# Reading a minibinder interface, swap by swap

Our target is an Fe2OG dioxygenase domain-containing protein from Pseudomonadota.

Target sequence: MSYLSKLFRWERGKQKSGYDKMLLCWAKWPIKFDTYLLKFPQGSEIAPHTDQVDSGKHYRLNIVLKNADLGGEFICENPIFETKRIKLFRPDISEHQVSKVVKGERYLLSIGWFKEHFTSA

Starting binder: QDEETFKKVNKELKKNPALQSFVEAILSSGGGGGARDLVRAFEKAASSEDDEELAELFRFLRRRFR

The predicted pose of the binder on its target:
């Protein structure tokens, strides 16, 4: 029920980040994925971190819809795919951050999915 | 706040038909559509000439995750 109760609702991002996220859609089968709209207002930031998982691999695809006028840069170790506007990475193993939004605000589409480890036998 | 944010997002999506189509496909595939619908959404967006970065992404994803 937690995903259903979260659909189209703003939630504050982790800790002192100041960003907000809204769940747009999700699925659990055949592949577990989520899709969020992220909003980074002026003054928001995310400190360098990873989002470790207990098992499997976690992939995150960020597609910027609108950049801030100054600041709000996504910086990531060892991205899988990278252009100016699109980043694909492993948040579970790659340290990543968003620099402080100094002027304006940043919006992006964030799609995450999991690839399970081989768990039988 | 929500209406203002959605207006801004819709404005950006109107500028990018390939991305708009991709977002619409993702939203229609939620709640049970799973990876196949997501892959189809990427394939549809990548066939558009409107967004070089998105097309490049899709070609990469086809190679990496097939």
């Amino acid at each position: 029920m937690s995903y259903l109760s979260k659909l189209f609702r703003w939630e504050r991002g982790k800790q002192k980040s100041g960003y907000d996220k809204m769940l747009l859609c999700w699925a659990k089968w055949p592949i577990k994925f989520d899709t969020y709209l992220l909003k980074f207002p002026q003054g928001s930031e995310i400190a360098p971190h990873t989002d470790q998982v207990d098992s499997g691999k976690h992939y995150r695809l960020n597609i910027v819809l609108k950049n801030a006028d100054l600041g709000g840069e996504f910086i990531c170790e060892n991205p899988i795919f990278e252009t100016k506007r699109i980043k694909l990475f492993r948040p579970d193993i790659s340290e990543h951050q968003v620099s402080k939004v100094v002027k304006g605000e940043r919006y992006l589409l964030s799609i995450g999915w999991f690839k399970e480890h081989f768990t039988s036998a | 706040q929500d209406e203002e944010t959605f207006k801004k997002v819709n404005k950006e999506l109107k500028k990018n038909p390939a991305l708009q189509s991709f977002v619409e496909a993702i939203l229609s595939s939620g709640g049970g559509g799973g990876a196949r619908d997501l892959v189809r959404a990427f394939e549809k967006a990548a066939s558009s000439e409107d967004d070089e970065e998105l097309a490049e992404l899709f070609r990469f994803l086809r190679r990496r995750f097939r």

Every structure and binding effect here comes from calculation rather than measurement.

## 1. G30->A

With the starting binder as our template, we add a methyl group to G30, a loop residue that grazes the target's C25 and W26. The variant ranks about the same, so the template stays. A30 reaches the target's F8, as does binder L27. There seems to be room for a small side chain, but the new contact brings no predicted gain.

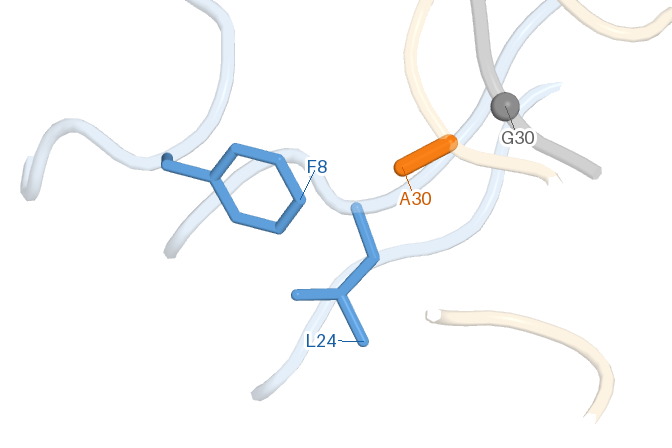
G30->A near target F8 and L24, with the old binder laid onto the new pose, the old side chain gray, the new one orange and target residues blue. Only one of the repeated predictions is pictured each time, with dashes for its possible hydrogen bonds; the discussion ignores those that don't recur across predictions.

## 2. E12->F

In the binder's first helix, E12 lies against the target's K66. Swapping in phenylalanine is predicted to impair binding severely, and we keep the glutamate. No reliable pose emerges for us to inspect. A plausible reading is that a bulky, uncharged ring is a poor substitute for an acid beside a lysine.

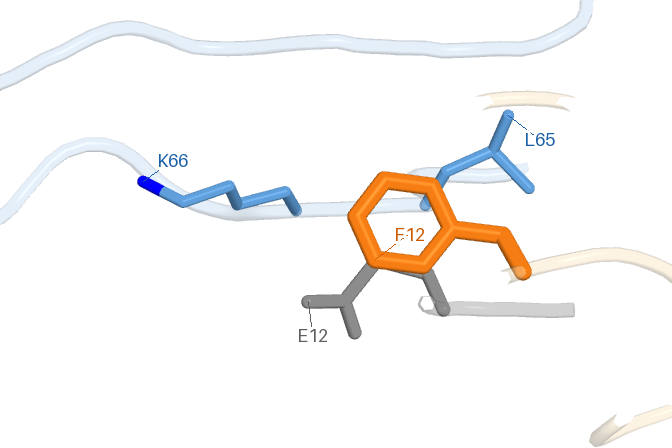
E12->F beside the target's L65 and K66.

## 3. F22->M

In helix 2, binder F22 rests on the target's I111, and we trade its ring for a flexible methionine. The calculation has no real preference, leaving the template unchanged. M22 only brushes target I63 and L109, while binder I26 picks up target L24. Perhaps staying hydrophobic is enough here, with a neighbor making up the difference.

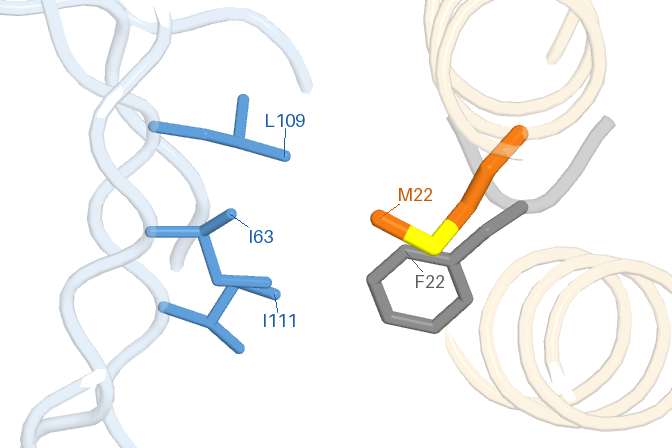
F22->M among target residues I63, L109 and I111.

## 4. E53->K

Now we reverse a charge in helix 4. Binder E53 forms a salt bridge with the target's R85, hydrogen-bonds to that residue's backbone and to target T83, and leans on target T83 and I86. The variant ranks far lower and is dropped. It has no dependable pose, but lysine would presumably forfeit those polar bonds and bring a positive charge up to the arginine.

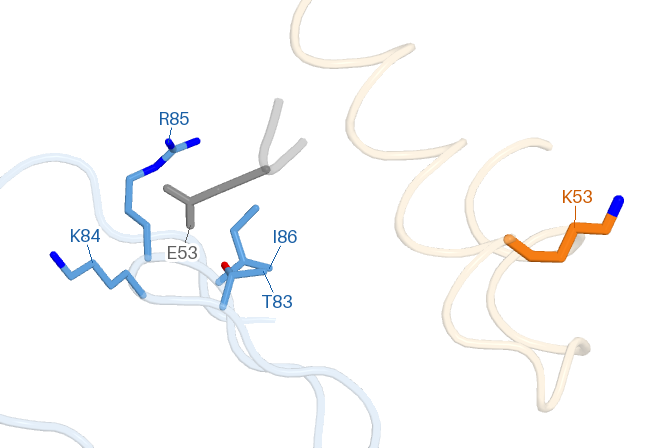
E53->K laid onto the earlier design's pose, with target T83, K84, R85 and I86.

## 5. E12->R

We return to binder E12, next to the target's K66, and try arginine. This swap is disfavored by the calculation, so E12 stays. R12 still lies against the lysine, but now like charges sit close together, and repulsion is the likely cost. Taken with the phenylalanine result, this suggests that the negative charge itself is useful.

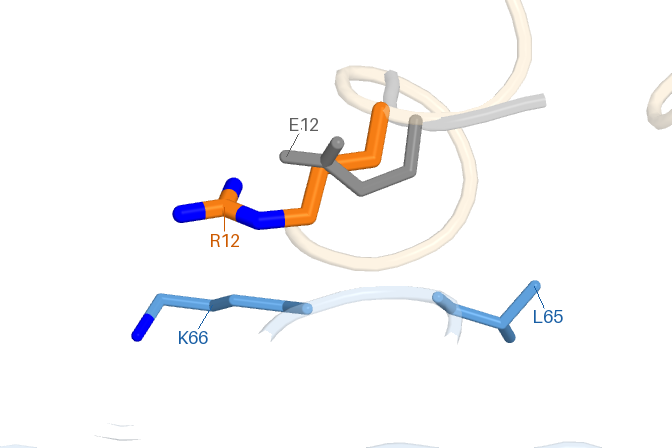
E12->R with target L65 and K66.

## 6. L61->E

Binder L61, in helix 4, makes only glancing contact with the target's L88. What happens if it becomes glutamate? Binding is predicted to be greatly impaired, and we keep the template. The variant cannot be placed with confidence. Losing so light a contact hardly explains that; the charge may be unwelcome in nonpolar surroundings, or the leucine may support the binder's own fold.

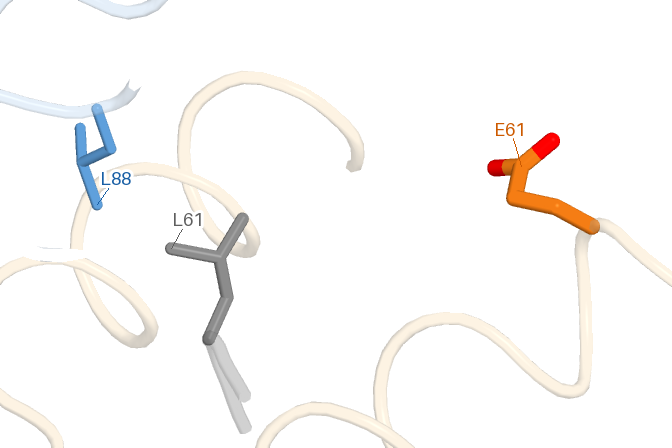
L61->E laid onto the earlier design's pose, near target L88.

## 7. G30->W + G34->I

Here two binder loop glycines gain large side chains. G30 skims the target's C25 and W26, and G34 skims its F33. The pair ranks far lower and is set aside, with no trustworthy pose. Crowding or lost backbone freedom could be responsible. We know that alanine is tolerated at position 30, but we cannot tell which of these bulkier swaps does the damage.

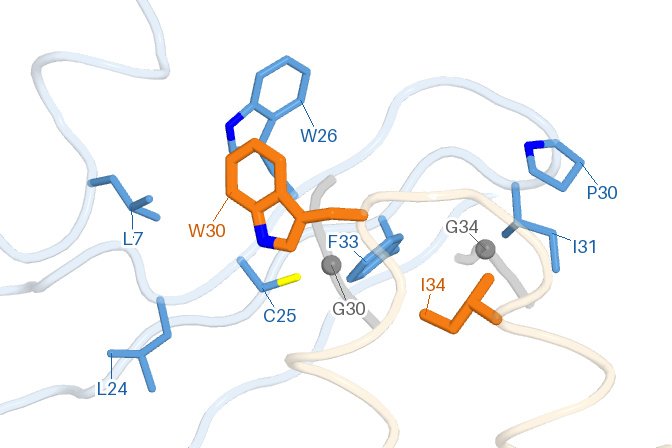
G30->W + G34->I amid target L7, L24, C25, W26, P30, I31 and F33.

## 8. I26->V + F60->L

This variant trims two hydrophobic binder residues. I26, in helix 2, touches target T35 and I111, while F60, in helix 4, covers target I80, F81 and L88. The calculation disfavors the combination, and neither swap is kept.

V26 retains both partners, whereas L60 holds only F81. Binder L57 and R64 take over the vacated contacts, but hydrogen bonds to target K39 and the backbone of target R85 disappear. Losing the broad aromatic ring is a reasonable suspect, although neither swap is tested alone.

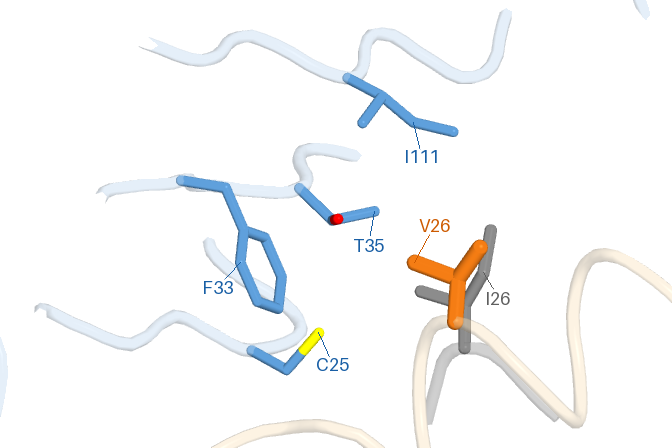
I26->V with target C25, F33, T35 and I111.

## 9. D2->F

Near the start of helix 1, binder D2 sits against the target's W10 and hydrogen-bonds to it. With phenylalanine there, the ranking hardly moves, and the template stands. F2 gives up the tryptophan and only grazes target M22. Apparently that hydrogen bond is dispensable, or shifts in packing elsewhere offset its loss.

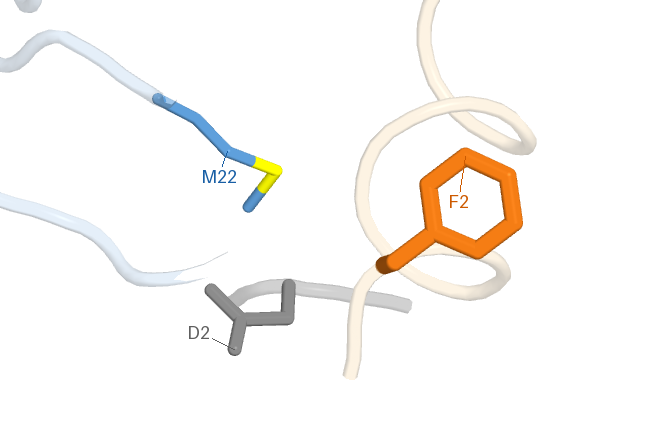
D2->F near target M22, with the old binder laid onto the new pose.

## 10. L19->K

Binder L19, in helix 2, nestles against the target's I63 and L65. Lysine in its place is strongly disfavored by the calculation, so the leucine remains. K19 finds a hydrogen bond to the backbone of target V64, but loses the hydrophobic contacts and approaches the target's positive R85. The new bond probably cannot pay for both lost packing and repulsion.

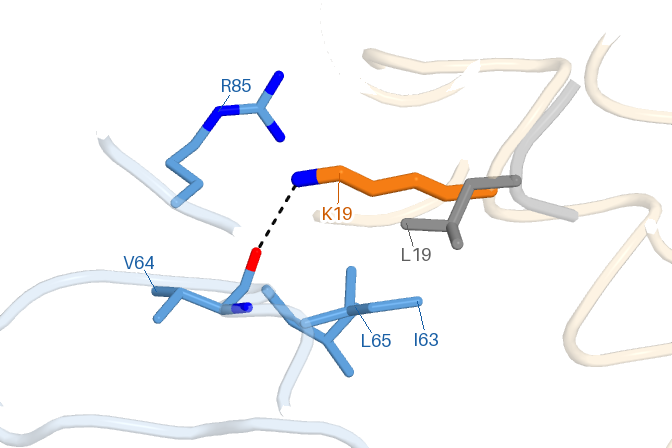
L19->K beside target I63, V64, L65 and R85.

## 11. E56->R

In helix 4, binder E56 lies on the target's F81, and we reverse its charge. Predicted binding is essentially unchanged, and so the template keeps E56. R56 lies on the same ring. The contact likely uses the hydrocarbon stem that both side chains share, making the charge at the tip unimportant.

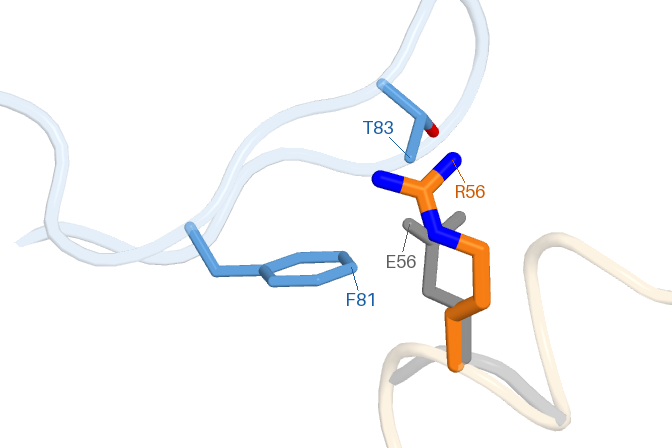
E56->R next to target F81 and T83.

## 12. G34->S

Back in the binder's loop, G34 is in faint contact with the target's F33. A swap to serine is predicted to improve binding, and this variant becomes the template.

S34 itself still only brushes F33. Elsewhere, binder V9 moves from target L65 to Y107, binder F22 gains target L109, and binder I26 gains target L24. Those shifts also accompany the neutral D2->F, so contacts alone do not explain the gain. Serine may steady the glycine-rich loop while remaining small enough to fit.

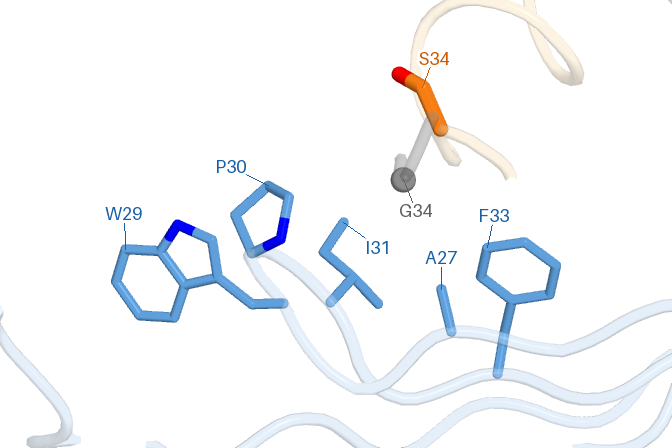
G34->S with target A27, W29, P30, I31 and F33.

## 13. L19->V + L54->N

Two binder leucines change together. L19 rests on target I63 and L65, and L54, in helix 4, lightly meets target I63, R85 and I86. The variant ranks far below the new template and is discarded. It yields no convincing pose. Shortening one leucine and making the other polar could undo the hydrophobic cover around target I63, though we cannot divide the blame.

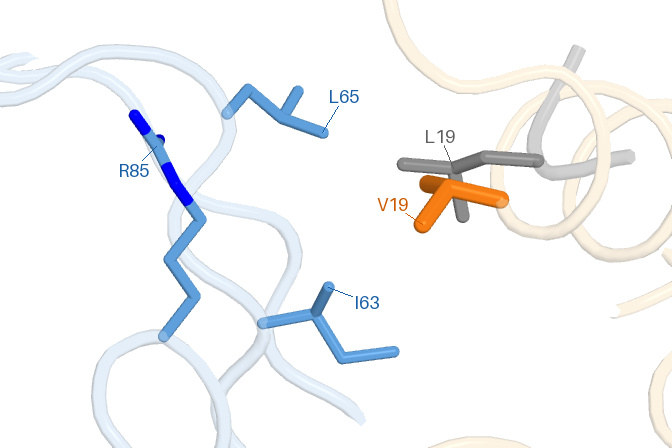
L19->V near target I63, L65 and R85.

## 14. G33->A

Binder G33 sits in the loop, just within reach of the target's W26, A27 and F33. With alanine, the variant ranks level with the template and is not adopted. A33 contacts target F33 and makes a backbone hydrogen bond with target W26. Glycine can make such a bond too, so the methyl group may add little.

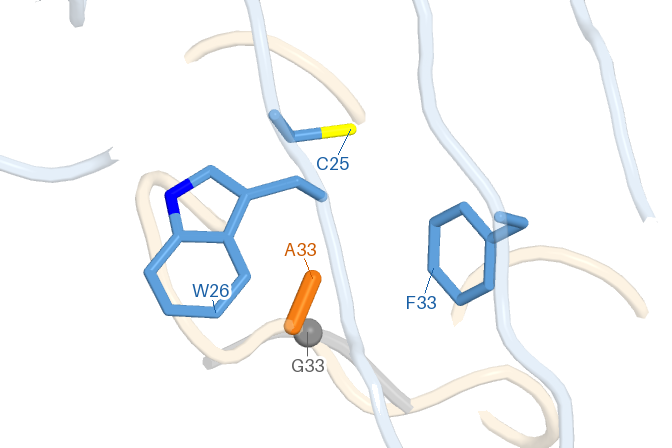
G33->A beside target C25, W26 and F33.

## 15. L27->I + E56->R

In the current template, binder L27 of helix 2 touches target F8 and L24, and binder E56 lies on target F81. The double swap is favored by the calculation, and both changes join S34 in the template.

I27 keeps only F8, while R56 merely skirts target F81 and T83, so the contacts offer no obvious explanation. Since E56->R alone is neutral on the earlier template, we might suspect that isoleucine's branched shape fits better. But L27->I is never tested alone, and the credit stays with the pair.

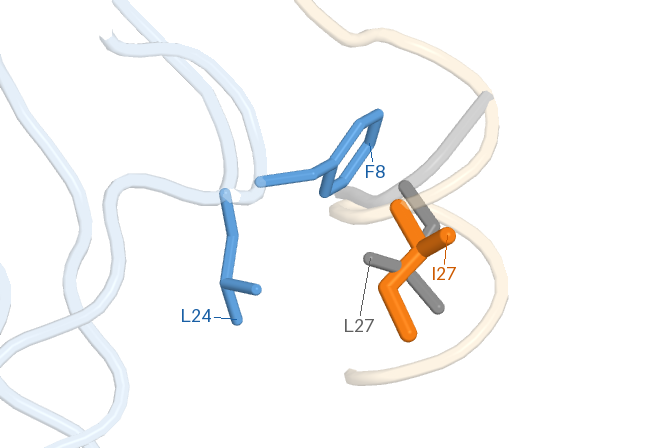
L27->I with target F8 and L24.

## 16. V23->S

Binder V23, in helix 2, has only a marginal contact with the target's L109. Serine here is predicted to impair binding sharply, and the valine stays. No clear binding pose is found. As with binder L61, a lightly contacting residue may matter because it keeps its surroundings nonpolar or helps hold the binder's helices together.

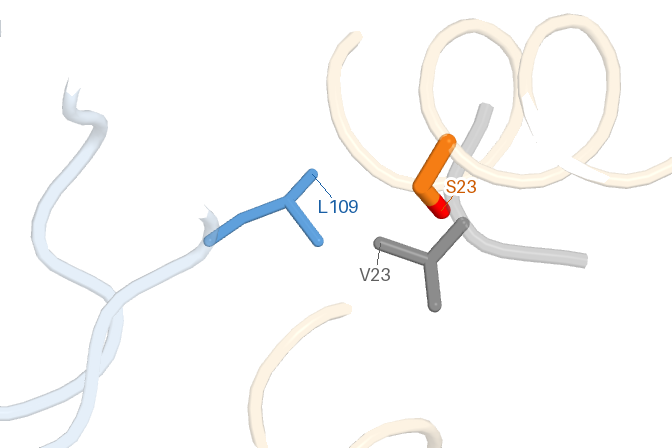
V23->S near target L109.

## 17. L19->Q + A35->I

Binder L19 contacts target I63 and L65, while binder A35, in helix 3, now sits against target F33. We make the first polar and the second larger. The calculation strongly disfavors the result, which has no reliable pose, and we keep the template. Glutamine would fit a pattern in which position 19 needs leucine's size and greasiness, but isoleucine crowding the target's F33 could also contribute.

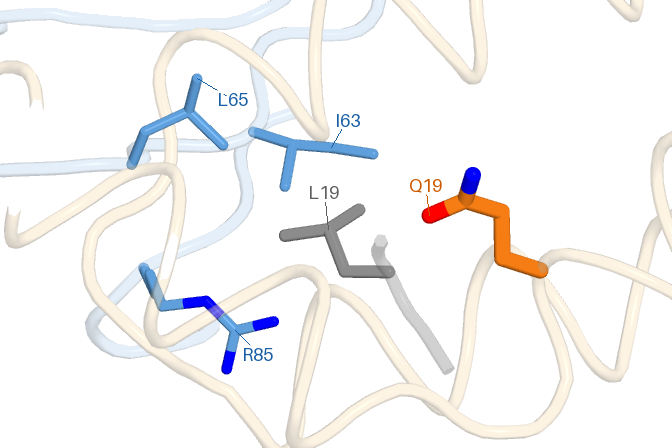
L19->Q laid onto the earlier design's pose, with target I63, L65 and R85.

## 18. T5->S + V39->F

In helix 1, binder T5 touches target W10 and Y107 and hydrogen-bonds to target K39. Binder V39, in helix 3, has no lasting contact with the target. This variant ranks much lower and is left behind, its placement uncertain. Serine keeps the hydroxyl but loses a methyl group that may fit against the aromatic rings, while phenylalanine might disrupt the binder's own packing. Either could be responsible.

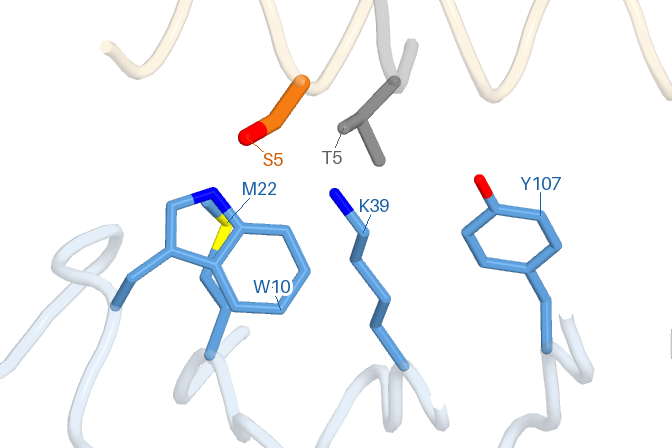
T5->S laid onto the earlier design's pose, with target W10, M22, K39 and Y107.

## 19. F6->T + L54->A

Binder F6, in helix 1, presses on target M22, and binder L54 grazes target I63 and I86. Shrinking both is predicted to impair binding heavily, so the template holds. The calculation settles on no dependable pose. Removing this much hydrophobic bulk could leave gaps at the interface or inside the binder, and the two effects cannot be separated.

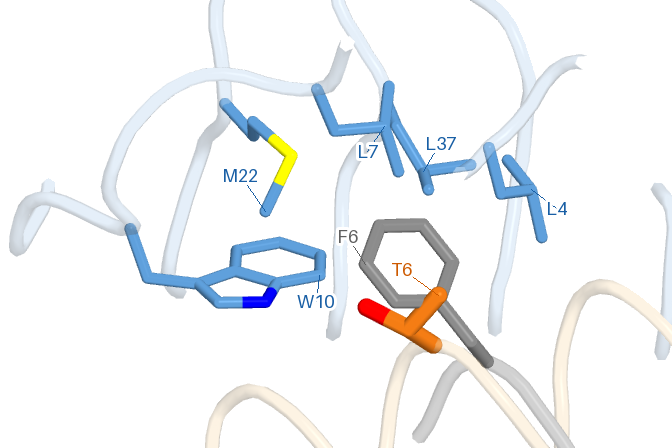
F6->T among target L4, L7, W10, M22 and L37.

## What this target wants from a binder

The best design overall is variant 15, which carries L27->I + G34->S + E56->R. It ranks higher than the starting binder, and its interface is predicted with confidence.

Final binder: QDEETFKKVNKELKKNPALQSFVEAIISSGGGGSARDLVRAFEKAASSEDDEELARLFRFLRRRFR

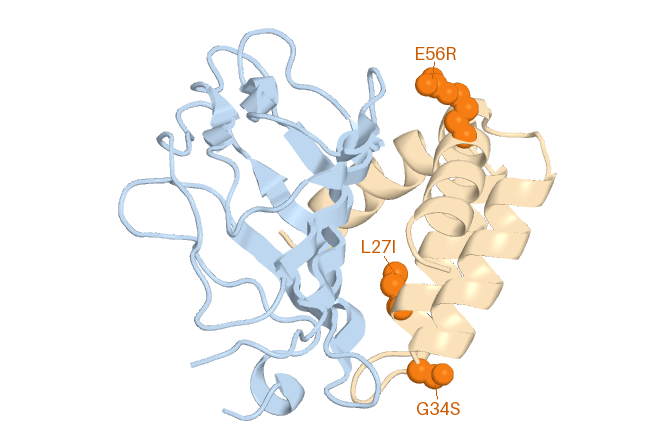
The whole final complex, with the target pale blue, the binder pale orange and the side chains from L27->I + G34->S + E56->R as orange spheres.

The predictions favor a broad hydrophobic face laid across the target's strands. In helix 2, binder L19 covers target I63 and L65, while binder F22 and I26 together cover target L24, T35, L109 and I111. Helix 1 brings T5, F6 and V9 to the target's W10, M22, L37 and Y107. Binder L57, F60 and F65 extend the face over the target's F81, W113 and their neighbors. Methionine is tolerated at position 22, but every variant lacking L19 ranks far lower. The case for keeping binder T5, F6, I26, L54 and F60 rests on paired swaps.

Around that face, the predictions favor acids opposite the target's positive charges: binder E12 by target K66, and binder E53 by target R85. Binder positions 2 and 56 are more forgiving. In the loop, where binder G30, G32 and G33 make backbone hydrogen bonds with target W26, small residues are preferred, with serine favored over glycine at 34. Isoleucine at 27 is favored in company with arginine at 56.

The calculations steer us away from positive charges beside the target's K66 or R85, from loading the loop with bulky side chains, and from polar replacements for binder V23 and L61, which appear to matter far more than their light contacts suggest.